# Substitutions in a helical minibinder against an Actinomycetota DUF4259 protein

The target is a DUF4259 domain-containing protein from Actinomycetota: MSDWNPKDPEALTTRYDLADWSVDDRADVAAALADAEIAHSWDGSELLVAQDTEQVVDAILDEIEDELDNHEDGDDESGEDNITEYELDEWSEGERKQLCDMLDNLDIGYRWDGTMLLVPIGVEAIVDSCLDSIDSRGVTFVDDNN

The starting binder is a 94-residue minibinder: SRRRRLLREVNLLVFSVSMTLSVVEAARGNFAIFRMFYDIFRRNYEELMREYERFERDPEFRENMGRRRRALRRNLERFREIMEEYEEEARRSN

The predicted pose of the binder on its target:
Amino acid sequence: MSDWNPKDPEALTTRYDLADWSVDDRADVAAALADAEIAHSWDGSELLVAQDTEQVVDAILDEIEDELDNHEDGDDESGEDNITEYELDEWSEGERKQLCDMLDNLDIGYRWDGTMLLVPIGVEAIVDSCLDSIDSRGVTFVDDNN
Amino acid sequence: SRRRRLLREVNLLVFSVSMTLSVVEAARGNFAIFRMFYDIFRRNYEELMREYERFERDPEFRENMGRRRRALRRNLERFREIMEEYEEEARRSN
């Protein structure tokens, strides 16, 4: 339990811009903060913490950043290791927009290649559940014998 | 490995719940979307806890995951409380 409230204008808050960090790396941050029982909040790609926890949070981010030194963005053959593709060409434009609204609420980095949705690997369970939810809300499902 | 995959999925769930809860508390926004995310996170939490029990004999793994499990449980309870507030307000508006 924390007395810190990031919505309080008098709260002393430190912000970290993690926009360049992958979803997996931001998840590592969230998990490390949970391990340390450090209260935090998210504002898009920014991490908000109480100012008096800054030294501990700095150490956590530095340790995770050291692990990022093994980043392998040059290995395109491992696309399945980094990115999952969802072909949504049979969905309506409205259905694809609804999915984007859901992913935007979670600040999940996604990219469109035409009608193909590209998401980081490791969020597949969340994306699959979003797709199921859109389908079960009575949004028209184009069934081409799948 | 299965252990590494479980750790990654737990980390992603911790992040997703924390981020969505931040949005819910800030925006008070779209109840239907937030209810859907709660149901998704609850299912994922229960599945991961079943898999976690297979590894709980490993003392290092158990210690590392204990706080993440508590954080998930606490945040999901807070999320549920907010959803119940929205449902009660909706009933009174009828």

In the starting model, binder helix 1 lies across a target helix that presents Ala27, Ala30 and Ala31 among the acidic Asp24, Asp28 and Asp35, and continues to a target strand carrying Ser41 and Trp42. Binder helix 2 covers a patch around target Met102, Leu106 and Ser129, while arginines on helix 4 face target Asp35 and Glu37.

All structures and binding changes described here come from computation, with nothing measured at the bench. Each variant is made from, and compared with, the parent sequence, meaning the best design up to that point.

1. F15I is predicted to bind far worse. In the parent, binder Phe15 on helix 1 rests against target Arg26, Ala27, Ala30 and Trp42, spanning the helix and the strand. A shorter, branched isoleucine may be unable to fill that space in this background, but the variant cannot be placed reliably on the target, so its contacts are unknown. Phe15 stays.

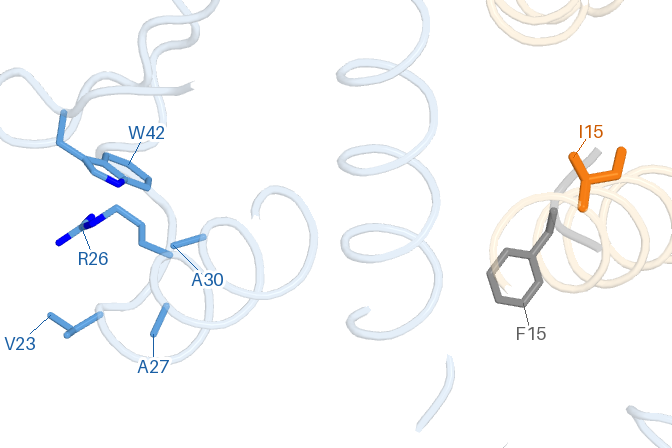
F15I near target Val23, Arg26, Ala27, Ala30 and Trp42, with the old side chain in gray, the new one in orange and target residues in blue. These views use one predicted model apiece and draw its polar contacts as dashes; only those that persist from model to model count as bonds in the text.

2. R68V is expected to hurt badly. Binder Arg68, on helix 4, lies against target Ala31 and Asp35 and forms a salt bridge with the latter. Valine has neither the reach nor the charge to do this, which is a plausible cause, although the modelled complex is too uncertain to confirm it. The parent sequence is unchanged.

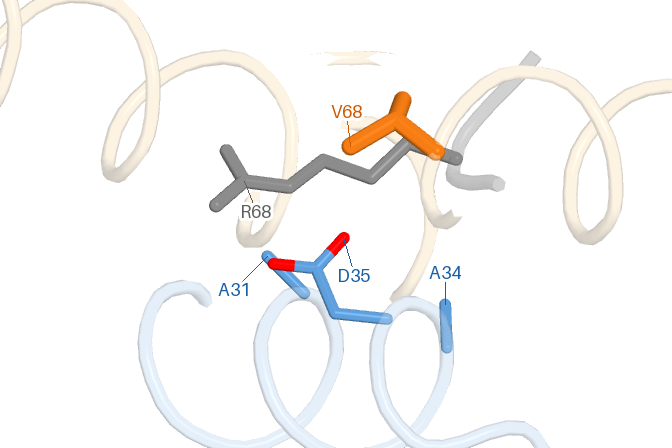
R68V laid onto the parent's pose, with target Ala31, Ala34 and Asp35.

3. With A26K, predicted affinity is much higher. Binder Ala26 on helix 1 only grazes target Lys7, whereas the lysine lies against that residue and hydrogen-bonds to the backbone of target Trp42. The binder also shifts: its Asn11 trades a hydrogen bond with target Asp28 for one with Asp24, and its Val14 meets target Ala27 and Ala31. The long side chain probably anchors this end of the helix to the strand, though the repositioning may contribute too. This variant becomes the parent sequence.

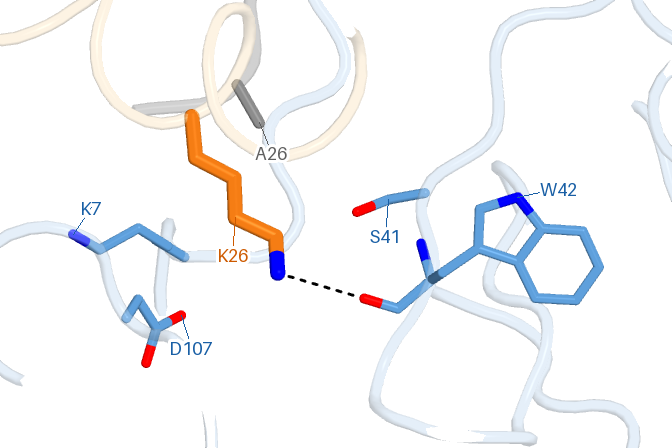
A26K with the old binder laid onto the new pose, beside target Lys7, Ser41, Trp42 and Asp107.

4. R74K is predicted to be tolerated, with no real change. Binder Arg74 on helix 4 forms salt bridges with target Asp35 and Glu37 and a hydrogen bond to the Asp35 backbone. Lysine keeps these and gives up only some close packing, which suggests that either long, positive side chain suits this acidic spot. The substitution is not carried forward.

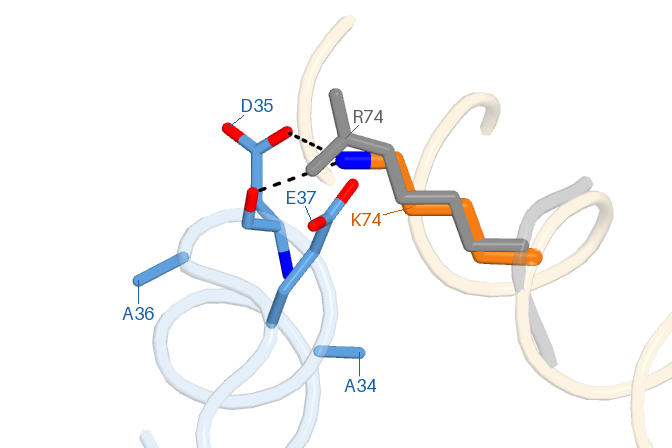
R74K beside target Ala34, Asp35, Ala36 and Glu37.

5. R8N is predicted to impair binding. In the current pose, binder Arg8 on helix 1 makes only marginal contact with target Asp24, and the same is true of asparagine, so direct contacts do not explain the result. Removing a positive charge near an acidic surface may weaken longer-range attraction. Arg8 is retained.

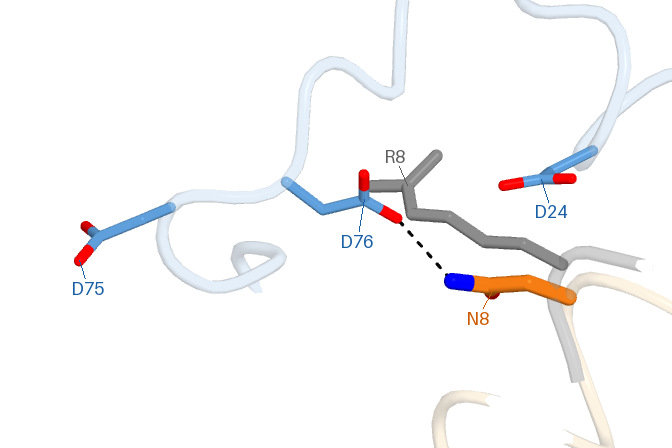
R8N with target Asp24, Asp75 and Asp76.

6. The variant combining R4N, N11R and F37M is predicted to bind much worse. Binder position 4 has no lasting contact before or after. Binder Arg11 replaces a hydrogen bond to target Asp24 with salt bridges to Asp24 and Asp28, while on helix 2, Met37 keeps the phenylalanine's contacts with target Met102 and Leu106 but loses Asn105. The pose shifts, taking binder Val14 off target Ala27 and Ala31. No single substitution can be blamed, but new salt bridges evidently do not guarantee a better prediction. All three are dropped.

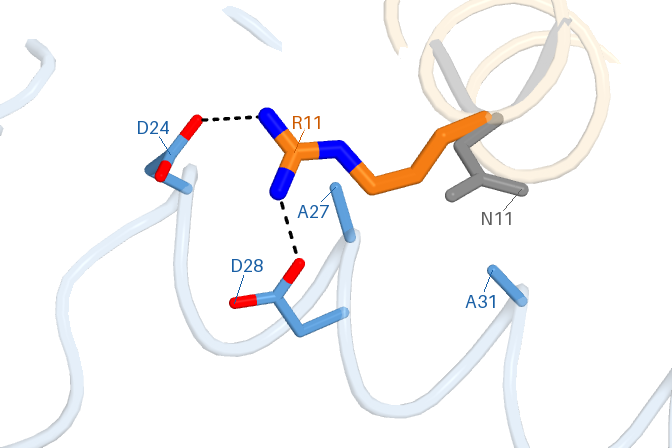
N11R with the old binder laid onto the new pose, near target Asp24, Ala27, Asp28 and Ala31.

7. S22W is predicted to be severely damaging. Binder Ser22 on helix 1 hydrogen-bonds to target Ser41 and the backbone of Trp42. Tryptophan leans on target Pro6 and Ser41 without making those bonds, and binder Ser18 and Lys26 lose their own hydrogen bonds to Trp42. The bulky ring seems to disrupt the polar network along the strand, and Ser22 stays.

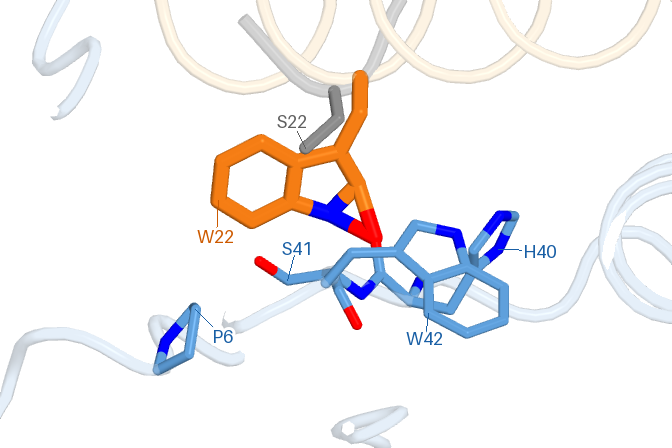
S22W among target Pro6, His40, Ser41 and Trp42.

8. For N11Y, V23W and R43S together, predicted affinity is lower. Binder Tyr11 gives up the hydrogen bond to target Asp24, reaches Ala30 and Ala34, and bonds to His40. Binder Trp23 keeps the valine's contacts with target Leu106, Ile108 and Ile126 and adds target Val23. On helix 2, Ser43 loses the arginine's salt bridge to target Asp132. The binder also moves, again separating its Val14 from target Ala27 and Ala31. The cost could come from the added bulk, the lost charge or both, and the parent is kept.

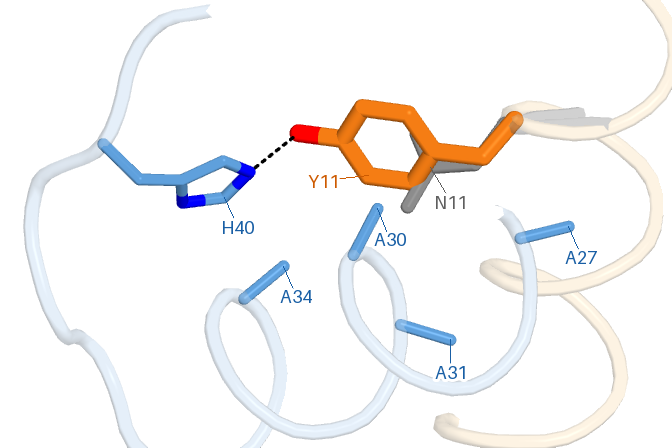
N11Y with the old binder laid onto the new pose, alongside target Ala27, Ala30, Ala31, Ala34 and His40.

9. R67F is predicted to improve binding. On helix 4, binder Arg67 touches target Ala31 and Asp35 without forming a salt bridge, and phenylalanine touches the same residues. A nonpolar ring may cover this alanine-rich surface well, but the contacts offer no clear explanation, particularly as the hydrogen bonds from binder Asn11 to target Asp24 and from binder Ser18 to target His40 disappear. The parent sequence now carries A26K and R67F.

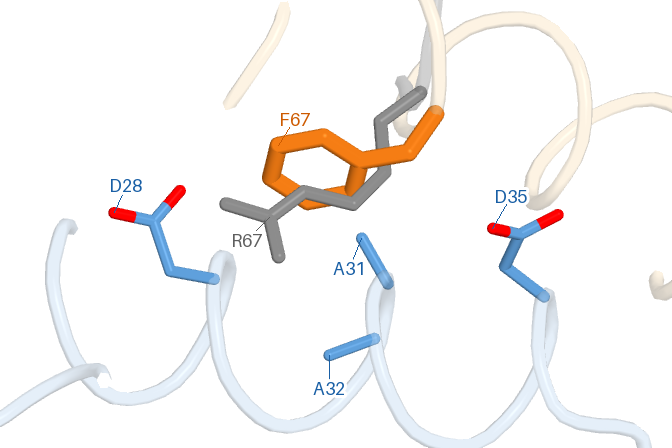
R67F against target Asp28, Ala31, Ala32 and Asp35.

10. F15I, F67R and N75M, made together, are predicted to be advantageous. Binder Ile15 keeps the ring's contacts with target Val23, Arg26 and Ala27 but lets go of Ile121 and Gly122. The restored Arg67 lies along target Ala31, Ala32 and Asp35, and binder Met75 settles on target Ala34, which asparagine hardly reached. The hydrogen bonds lost in variant 9 return. Methionine is a reasonable partner for an alanine methyl group, but its contribution is not isolated here. F15I alone was strongly disfavored in the starting design, so its effect appears to depend on the surrounding sequence. The new parent sequence carries F15I, A26K and N75M.

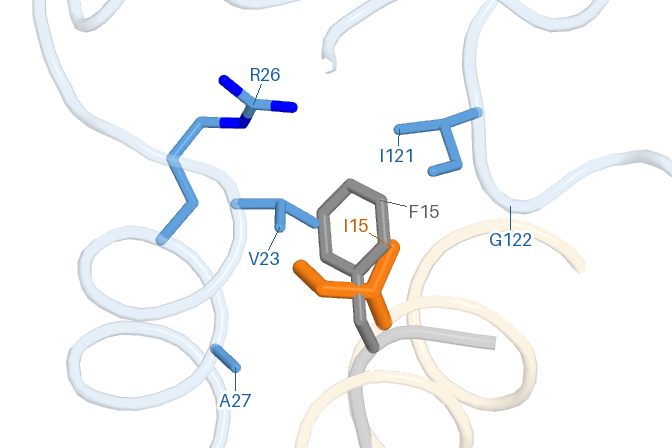
F15I with target Val23, Arg26, Ala27, Ile121 and Gly122.

11. E25Y gives a far lower predicted affinity. Binder Glu25 on helix 1 just brushes target Asn5, while tyrosine rests on target Lys7. The binder shifts, and its Asn11, Met19 and Thr20 lose packing with target Asp24, Gly122 and Ile126, respectively. Accommodating the ring may unseat the rest of the helix. Glu25 is kept.

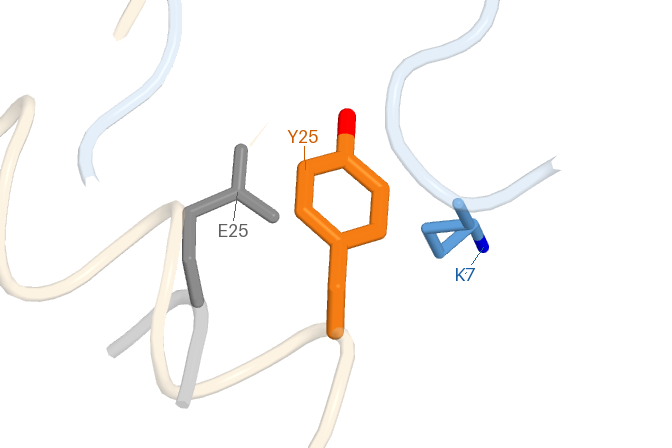
E25Y with the old binder laid onto the new pose, next to target Lys7.

12. S22K is predicted to impair binding severely. Lysine still hydrogen-bonds to target Ser41, but it loses the serine's packing and backbone hydrogen bond with target Trp42. Binder Ser18 also loses its bonds to target His40 and Trp42. As with tryptophan, the likely problem is a side chain too large for this close approach to the strand, even though this one is polar. The parent stands.

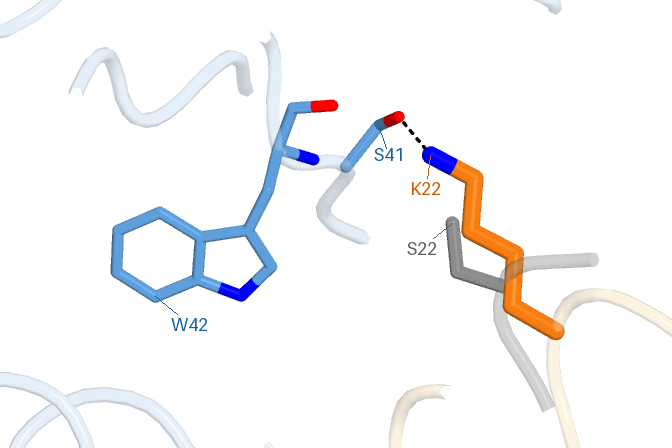
S22K beside target Ser41 and Trp42.

13. K26F is expected to hurt a great deal. In this parent, binder Lys26 lies against target Pro6 and Lys7, hydrogen-bonds to the Trp42 backbone and forms a salt bridge with Asp107. The variant has no dependable placement to inspect. A phenyl ring can supply neither polar interaction, which suggests that the lysine's charged tip matters more than its size. Lys26 remains.

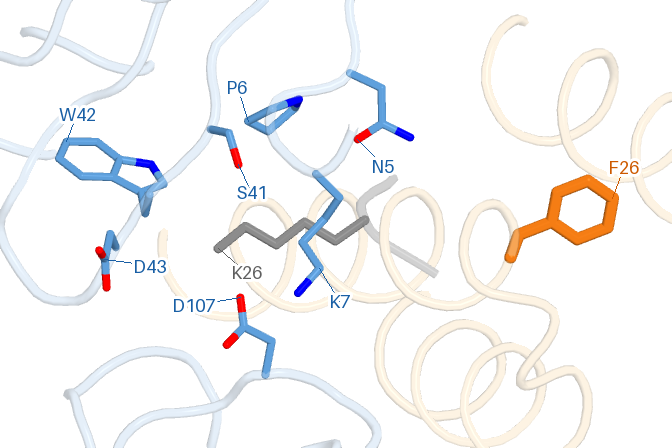
K26F laid onto the parent's pose, with target residues including Pro6, Lys7, Trp42 and Asp107.

14. With M19F, S22L and E25H, the binder is predicted to bind far worse. Its Phe19 keeps target Gly122 and Val123 but loses the methionine's contacts with Trp42 and Pro120. Its Leu22 touches target His40 in place of the serine's hydrogen bonds to the strand, and His25 only skims target Met1. The bond from binder Ser18 to target Trp42 is lost again. Leu22 is a natural suspect given the earlier variants at that position, but the three effects cannot be separated. None is adopted.

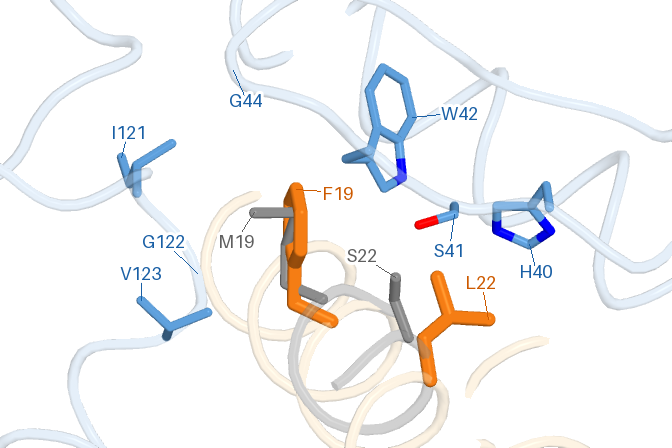
M19F and S22L with target residues including His40, Ser41, Trp42, Gly122 and Val123.

15. T20S, I40L and R67Y together leave predicted affinity about the same. Binder Ser20 loosens the threonine's contact with target Ile126, while Leu40 on helix 2 picks up that residue and keeps Ser129 and Cys130. Binder Tyr67 still covers target Ala31 and Asp35 but leaves Ala32, and binder Asn44 loses hydrogen bonds to target Ile126 and Ser129. The changes may each be minor or may offset one another. The parent sequence is unchanged.

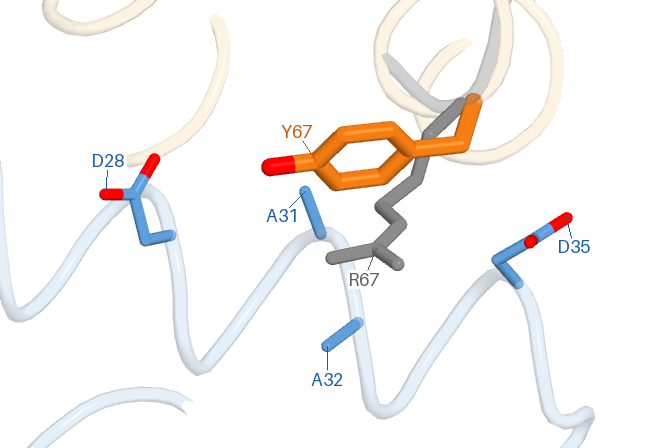
R67Y near target Asp28, Ala31, Ala32 and Asp35.

16. S22N is predicted to be tolerated, with binding much like the parent's. Asparagine keeps the hydrogen bonds to target Ser41 and the Trp42 backbone. Binder Ser18 loses its bond to target His40 but holds the one to Trp42. Tryptophan, lysine and leucine at position 22 all lacked the backbone bond, so the requirement looks like a compact polar side chain that can make it. With no predicted gain, Ser22 stays.

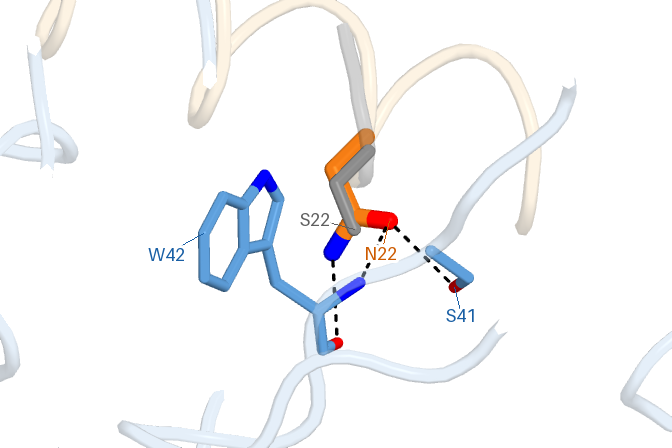
S22N next to target Ser41 and Trp42.

17. R43K is expected neither to help nor to hurt. Binder Arg43 on helix 2 now has only glancing contact with target Ser129 and Asp132. Lysine forms a salt bridge with Asp132, while binder Asn44 loses its hydrogen bond to the backbone of target Ile126. A salt bridge at the edge of an interface often adds little because water competes for both charges, and that may apply here. Arg43 is retained.

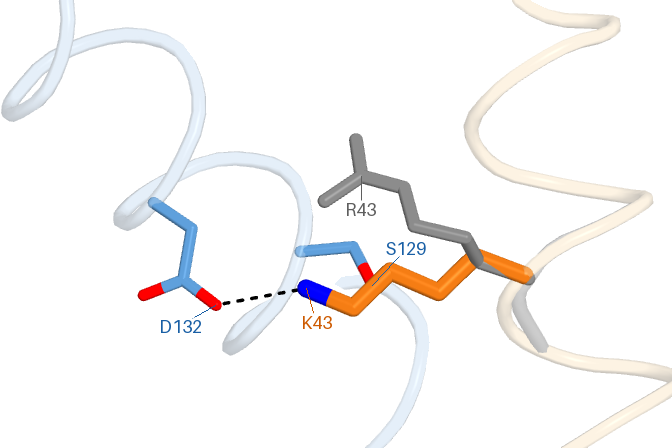
R43K with target Ser129 and Asp132.

18. F37L is predicted to bind worse. Binder Phe37 spans target Met102, Asn105 and Leu106, and leucine no longer reaches Met102. Methionine in variant 6 also covered only part of this patch, so the breadth of the ring probably matters as well as its hydrophobicity. Phe37 stays.

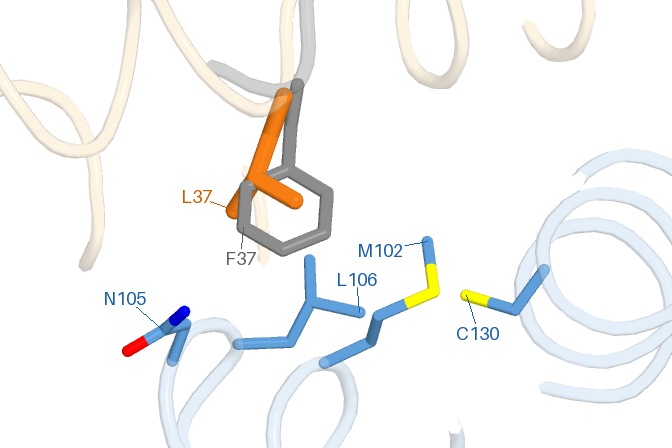
F37L against target Met102, Asn105, Leu106 and Cys130.

19. The combination of S16N, N44R and R67M is predicted to bind about as well as the parent. Binder position 16 remains at the fringe of target Gly122 and Glu124. On helix 2, Arg44 keeps contact with target Ala125 but gives up the asparagine's hydrogen bonds to Ser129 and the backbones of Ala125 and Ile126. Binder Met67 covers target Ala31, Ala32 and Asp35 just as arginine does. The Asn44 bonds thus seem dispensable, unless another substitution compensates. The variant is not carried forward.

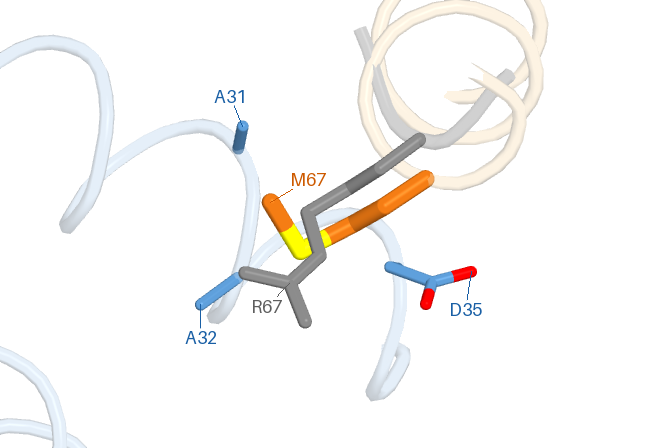
R67M beside target Ala31, Ala32 and Asp35.

The best design overall is variant 10, which differs from the start by F15I, A26K and N75M. It is predicted to bind far better than the starting design, and its interface is modelled with confidence.

Its sequence is: SRRRRLLREVNLLVISVSMTLSVVEKARGNFAIFRMFYDIFRRNYEELMREYERFERDPEFRENMGRRRRALRRMLERFREIMEEYEEEARRSN

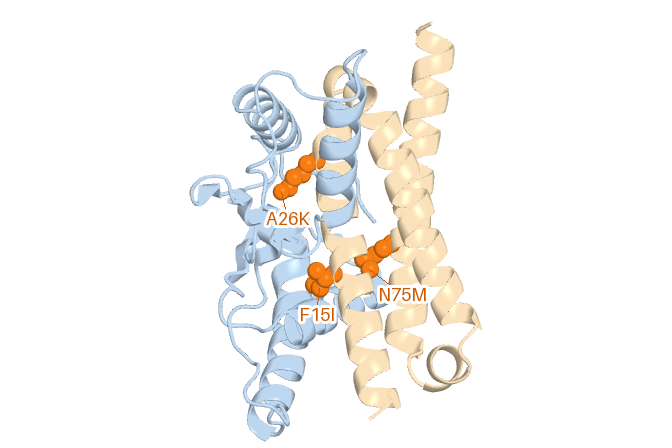
The whole final complex, with the target in pale blue, the binder in pale orange and the side chains changed by F15I, A26K and N75M as orange spheres.

Against this target, the predictions favor a binder whose helix 1 is tied closely to the target strand at Ser41 and Trp42. Binder position 26 does best with lysine, which reaches the Trp42 backbone and target Asp107 and gives the largest predicted gain from a single substitution. Position 22 calls for a compact hydrogen-bonding residue, serine or asparagine, with binder Ser18 bonding to Trp42 alongside it.

Around this polar anchor, the favored designs supply nonpolar cover. Binder Val14 and Ile15 sit on the target helix around Ala27, although the choice of isoleucine or phenylalanine at 15 appears to depend on context. Binder Met19 meets target Trp42 and Val123, and the ring of binder Phe37 covers target Met102 and Leu106. On helix 4, Met75 meets target Ala34, and position 67 seems to accept various long or aromatic side chains. Positive charge is favored opposite the target's acidic Asp24, Asp28, Asp35 and Glu37, with arginine at binder positions 8 and 68 and either arginine or lysine at 74.

The predictions disfavor long or bulky side chains at binder position 22, aromatic rings at 25 and 26, short neutral replacements for Arg8 or Arg68, and a smaller hydrophobic residue at 37. They also argue against judging a substitution by its own new contacts, since several variants gain an interaction locally while losing others along helix 1.